# Substitutions in a nanobody modelled against an IrrE-like protein

The target is a bacterial IrrE N-terminal-like domain-containing protein.

Target sequence: MEFIINNRPWNIKFVSAASSNLRRSDGSLTVGVTDGNDNCVYLSDLLSGEFLKKVLCHELCHCFMMSYNISIPIEQEEFLADWISIHGEDLIYLLDDLMSAMSREVQYG

Starting nanobody, numbered sequentially along the chain: QVQLVETGGGLVQAGGSLRLSCAASGSTSSIYMTGWFRQAPGKEREFVATIIWSDGSTYYADSVKGRFTISRDNGKNMVYLQMHSLKPEDTAIYYCAALMQDPYGRRLYTWYWGQGTQVTVSS

Modelled complex:
């Protein structure tokens, strides 16, 4: 599956749960990896449903950071990616609801 | 943190059976799925079976389908791997593993591992 962020193409690939594509440099085995060298997001084939959505959202954060050439310390980027994966959707929906409510109020005020 | 302790490994003859147990303790309310991986000497660690905690869905590697059954005791934070029709090729260290879904202060999206238990299948 292909997608583009800021004119940078990316591919999603599902791989075996023990695949070397899912190992980080520290040796830990994960369920998602964003590889900026081959522009691939690797996801474990064990993922489904809401958990897949959270893992993919975490990896998309990395894709956005790389696609916009934003470089921050890895610990900070991981915190951001985790936060977005858990709360990001709720934040955006709340923003949209409030902006809609404000537009209605201005229209009738 | 979650802690995982495996028991039940040992020596068994080909065609025999073993049941592995994994006791999870600590932050167990945040577990998304648990499962089993194995690693034979000189080989890469490989997936064996998993069970999703919320709905009990199970997944198996092709090499163990029909011979192995993963199950969970909902009340005791226990996960079991029942192995039947064991073959010498099943000889490995078996690791219990957990994926966490807790948003607070943990490394998400990575496997947490037990210490492993040896299974040896002789001819």

Every structure and binding effect described here was computed, not measured.

## 1. L108F/W111F

Our model suggested that L108F/W111F greatly hindered recognition of the target. In the starting design, our first template, L108 lay against target D82, while W111 touched target L29 and shared a backbone hydrogen bond with it. The mutant had no reliable pose, and neither substitution could be blamed alone.

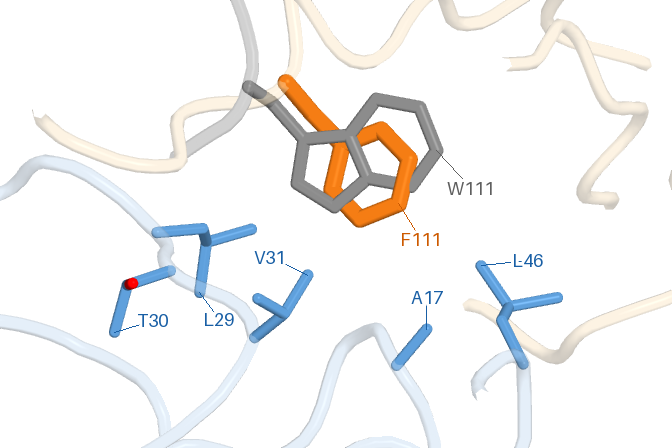
W111F near target L29 and V31, with the old side chain gray, the new one orange and target residues blue. These views use one predicted model apiece and draw its polar contacts as dashes; the text counts only contacts that most of the models share.

## 2. L99D

Against the unchanged template, L99D likely lost heavily on binding. Binder L99, in CDR3, had nestled against target V31 and F51. The mutant could not be placed with confidence, plausibly because a charged aspartate is costly to bury beside hydrophobic side chains.

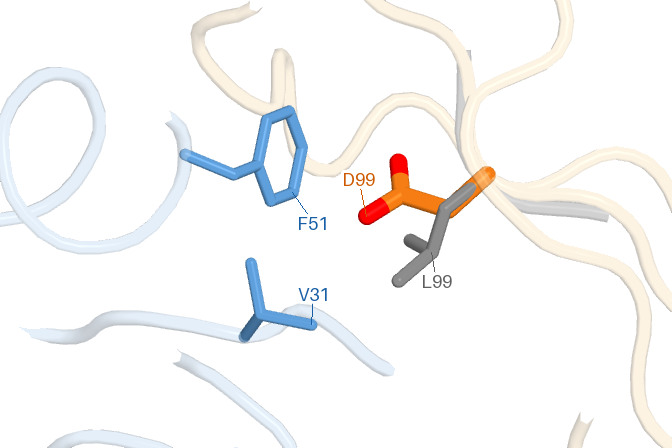
L99D laid onto the template's pose, beside target V31 and F51.

## 3. L108Y/Y109E

After L108Y/Y109E, the binder was predicted to hold the target far more loosely than the template did. Binder Y109 had contacted target F51, V55 and H58, with hydrogen bonds to S85 and, backbone to backbone, V31. No dependable pose emerged. Losing that ring may have mattered, but binder L108 changed too.

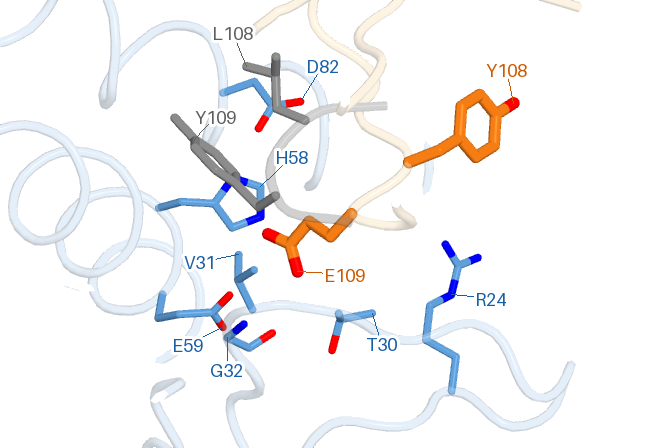
L108Y/Y109E among target V31, H58 and D82.

## 4. Y109Q

Modelling indicated that Y109Q alone severely impaired recognition. Glutamine can form hydrogen bonds, but it lacks the broad aromatic face that tyrosine offered target F51, V55 and H58. The new contacts were uncertain, though the result suggested that polarity could not replace the ring.

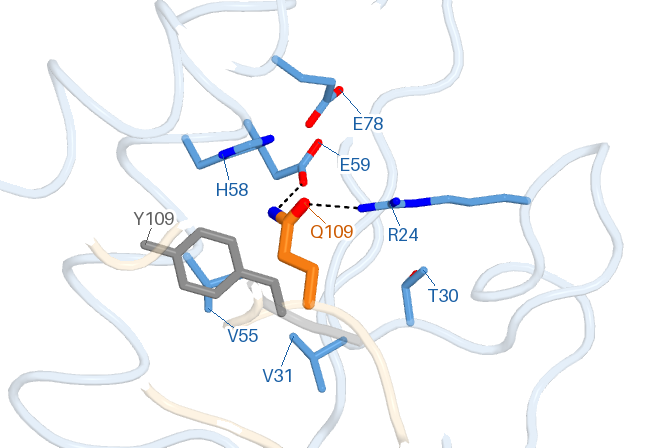
Y109Q with target V31, V55 and H58.

## 5. Q101I/L108I

Q101I/L108I likely fell far behind the template on binding. Binder Q101 had rested on target F51, and binder L108 on target D82. Isoleucine branches close to the backbone and may have strained CDR3, but without a trustworthy pose the cause stayed open.

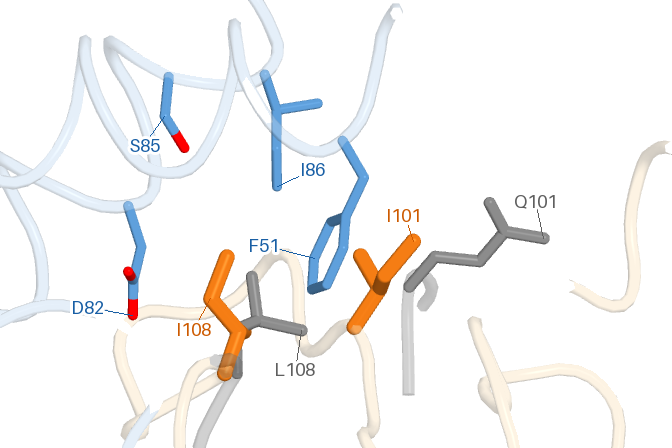
Q101I/L108I with target F51, D82 and I86.

## 6. R107K/Y109N

With R107K/Y109N, the computed grip was much weaker than the template's. Binder R107 had formed a salt bridge with target D26 while close to the positive target R24. Lysine preserved the charge, whereas asparagine removed the ring that met target F51. The mutant's placement was unresolved, and the two effects were inseparable.

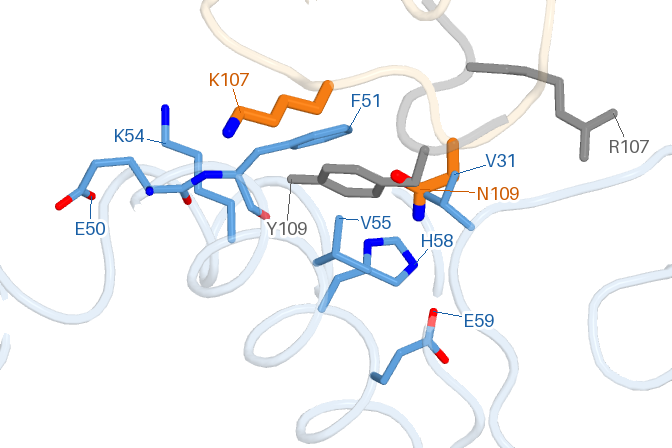
R107K/Y109N near target F51, V55 and H58.

## 7. L99E/Y109V

Our model suggested that L99E/Y109V sharply reduced recognition. Both original residues had engaged target V31 and F51. Adding a charge and shrinking an aromatic side chain probably suited this nonpolar patch poorly, and no convincing complex was found.

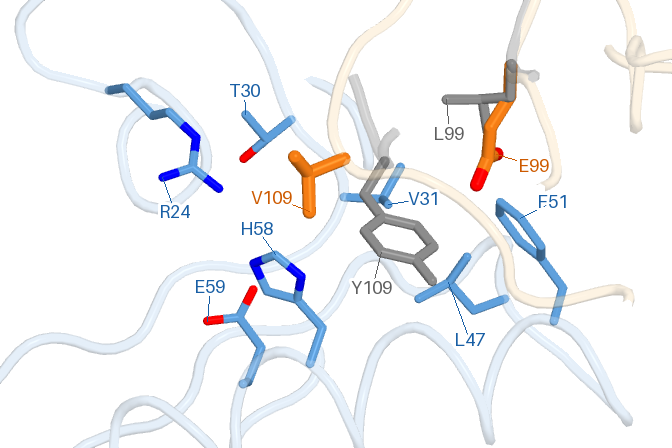
L99E/Y109V overlaid on the template's pose, with target V31, F51 and H58.

## 8. L99K

Compared with the template, L99K likely lost by a wide margin. Lysine gave no reliable arrangement in place of leucine's contacts with target V31 and F51. Since both signs of charge had now fared badly, the site appeared to need a nonpolar residue.

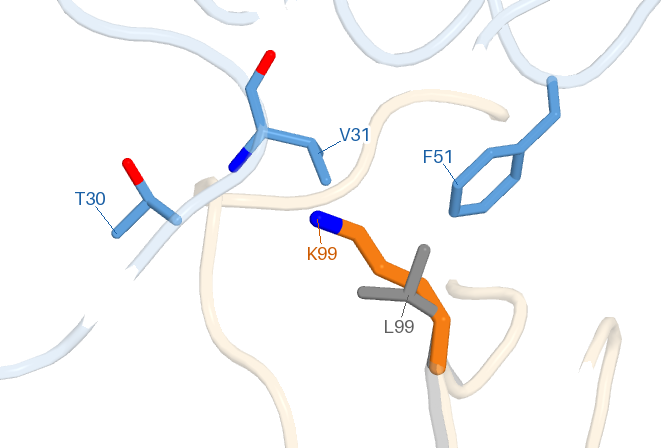
L99K placed on the template's pose, beside target T30, V31 and F51.

## 9. Y32R/L99Y

After Y32R/L99Y, the binder was expected to hold on much less tightly than the template. Its Y32, in CDR1, had joined L99 in covering target F51. Either the new charge or the added bulk could have disturbed that cluster, but the pose was too uncertain to tell.

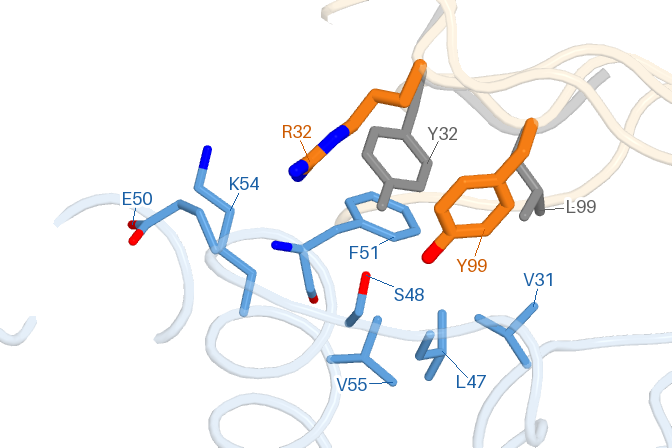
Y32R/L99Y superimposed on the template's pose, near target V31, F51 and K54.

## 10. L99Y

The model indicated that L99Y by itself badly hindered recognition, so Y32R was not needed for a large loss. Again there was no credible pose. Tyrosine is uncharged but larger than leucine and polar at its tip, suggesting that the space beside target V31 and F51 also selected for shape.

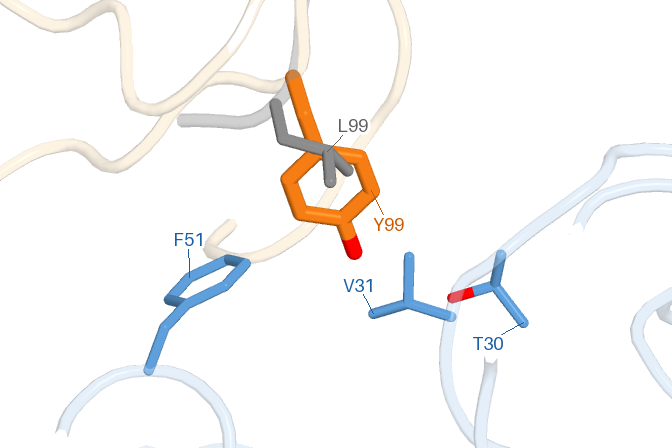
L99Y with target T30, V31 and F51.

## 11. L108I/Y109T

L108I/Y109T likely trailed the template badly on binding. It reshaped the side chain facing target D82 and left a small threonine where tyrosine had reached target F51, V55 and H58. New contacts could not be assigned, but the outcome matched every other replacement of binder Y109.

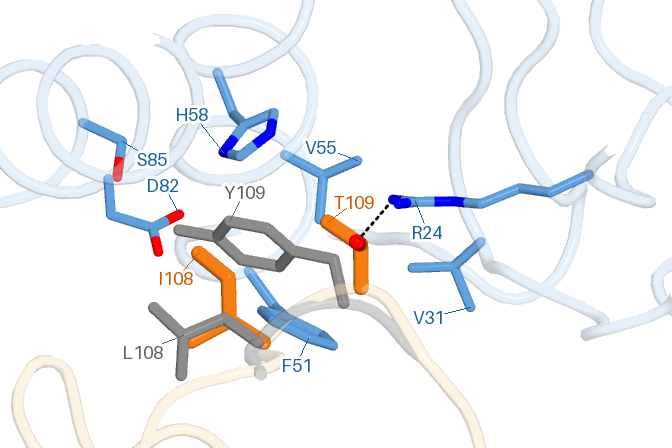
L108I/Y109T with target F51, H58 and D82.

## 12. T28V/L108Y

After T28V/L108Y, the binder was predicted to hold the target far more tightly than the template did. Binder position 28 made no steady contact before or after. Where leucine had touched target D82, Y108 lay against target R24, T30 and E78 and hydrogen-bonded to R24. A ring bearing a hydroxyl plausibly suited these polar surroundings.

Nearby, binder R106 gained a salt bridge with target D26, and binder R107 left the like-charged target R24 to settle against F79 and D82. The contacts pointed toward L108Y, although T28V was never tested separately. This mutant became the template.

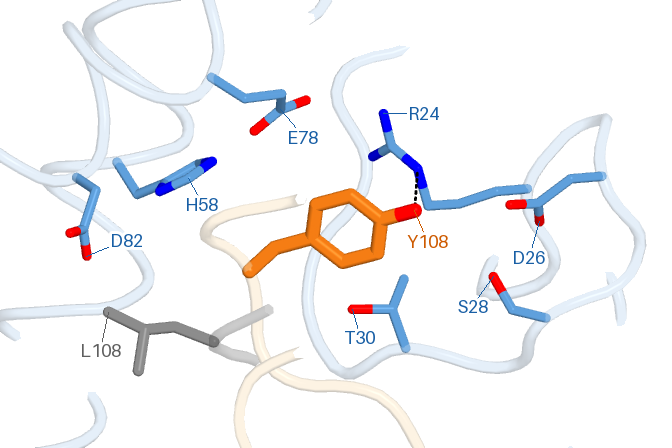
L108Y among target R24, T30, E78 and D82.

## 13. R107G

Our model suggested that R107G enhanced recognition. Arginine had lain along target E78, F79 and D82, forming a salt bridge with D82, whereas glycine only grazed target H58 and D82. Binder R106 also lost its salt bridge, and binder Y108 its contact with target T30. These losses did not explain the gain, though glycine's backbone freedom may have eased the loop. The substitution was carried forward.

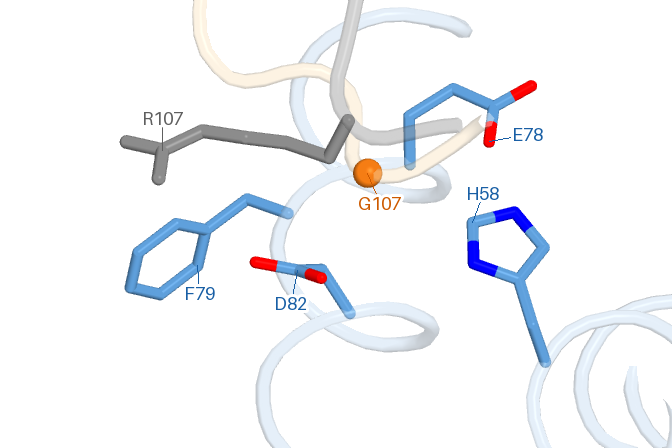
R107G with target H58, E78, F79 and D82.

## 14. G107S/W111L

Against the new template, G107S/W111L likely lost heavily on binding. Serine met target D82 more fully than glycine had, adding a backbone hydrogen bond. Leucine kept tryptophan's backbone bond to target L29 and its contact with L46, but leaned on target A17 instead of L29.

The pose shifted, and despite new contacts elsewhere, binder Y59 and Q101 lost hydrogen bonds to target S48 and D82, respectively. A stiffer loop or the missing ring could have been responsible. The template was retained.

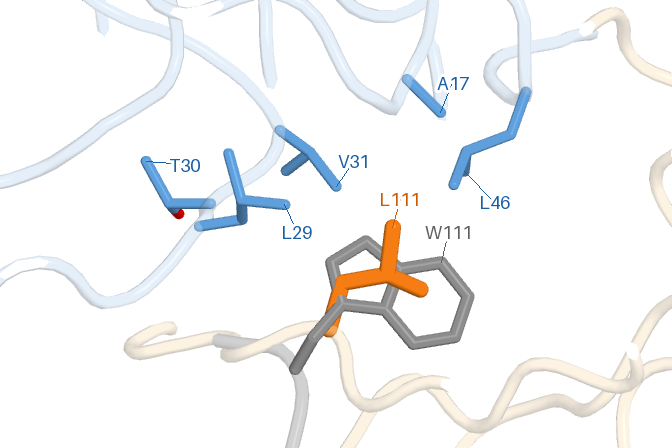
W111L beside target A17, L29 and L46.

## 15. M33F/Y108N

With M33F/Y108N, the modelled hold on the target was tighter than the template's. Binder M33 had only brushed target L46, while phenylalanine sat against it, a natural hydrophobic pairing. Binder position 108 exchanged target R24 and E78 for H58, and the binder's Y109 backbone and T110 gained hydrogen bonds to target R24. The smaller asparagine may have made room for these bonds. Neither substitution could be credited alone, and both entered the template.

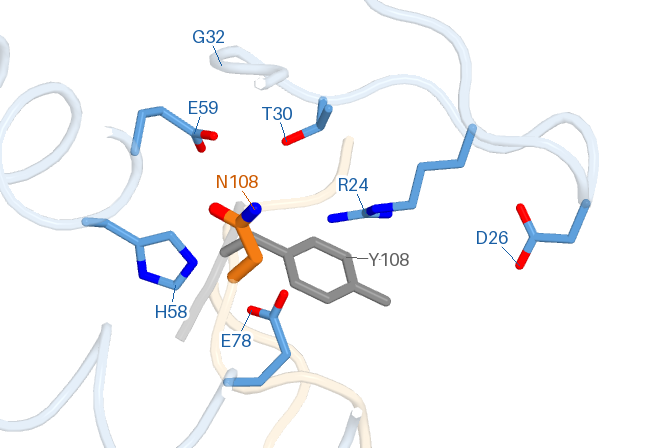
Y108N among target R24, H58 and E78.

## 16. F33L/T110W

Modelling suggested that F33L/T110W strongly hindered recognition. It removed the ring resting on target L46 and put a bulky tryptophan where threonine had hydrogen-bonded to target R24. Lost packing or crowding might explain the result, but no secure pose was available, and the template stood.

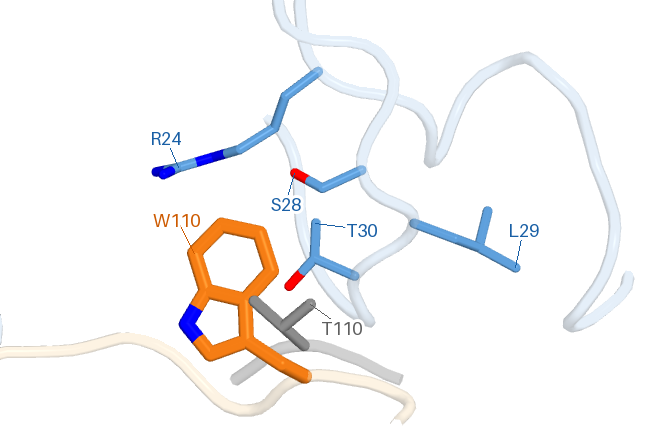
T110W near target R24, S28, L29 and T30.

## 17. Y32N/R106S

Against the template, Y32N/R106S likely lost on binding. Binder N32 still touched target F51, and S106 rested on target E78, which arginine had only skimmed. Binder N108 gained a hydrogen bond to target E78, and binder Y109 a contact with target V55. These gains left the decline unexplained, although asparagine may have covered target F51 less well than tyrosine. Neither substitution was kept.

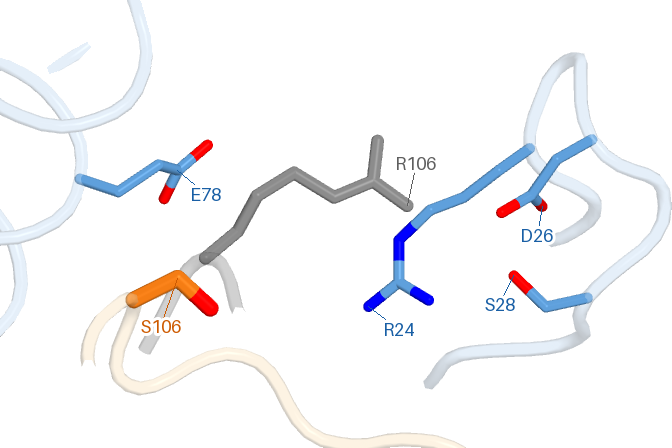
R106S with target R24, D26 and E78.

## The best design

The mutant from step 15 was best overall, with far better predicted binding than the start. Relative to that sequence, it carried T28V/M33F/R107G/L108N.

Final sequence: QVQLVETGGGLVQAGGSLRLSCAASGSVSSIYFTGWFRQAPGKEREFVATIIWSDGSTYYADSVKGRFTISRDNGKNMVYLQMHSLKPEDTAIYYCAALMQDPYGRGNYTWYWGQGTQVTVSS

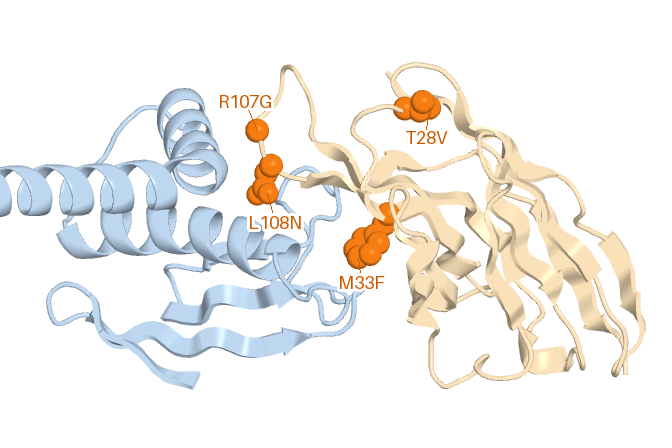
The final complex, with the target pale blue, the binder pale orange and side chains that differ from the start as orange spheres.

## What this target wants from a binder

The predictions favored keeping binder L99 against target V31 and F51, with Y109 and Y32 also covering F51. Binder Y109 additionally hydrogen-bonded to target K54 and, through its backbone, R24 and T30. Aromatic side chains covered the other nonpolar surfaces: binder F33, F47 and Y59 met target L46, while binder F37, W111 and W113 met target L29.

Toward the target's polar residues, the predictions favored glycine at binder position 107 and hydrogen-bonding neighbors, with Q101 reaching target D82 and T110 reaching target R24. Tyrosine and then asparagine at binder position 108 appeared in improved designs, though always alongside another substitution.

The clearest changes to avoid were a charge or tyrosine at binder position 99 and loss of the Y109 ring. Replacing binder Y32, F33, Q101, T110 or W111 also accompanied weaker predicted binding, but only in double mutants. Extra contacts were an unreliable guide, since the predictions favored glycine at 107 even at the cost of salt bridges.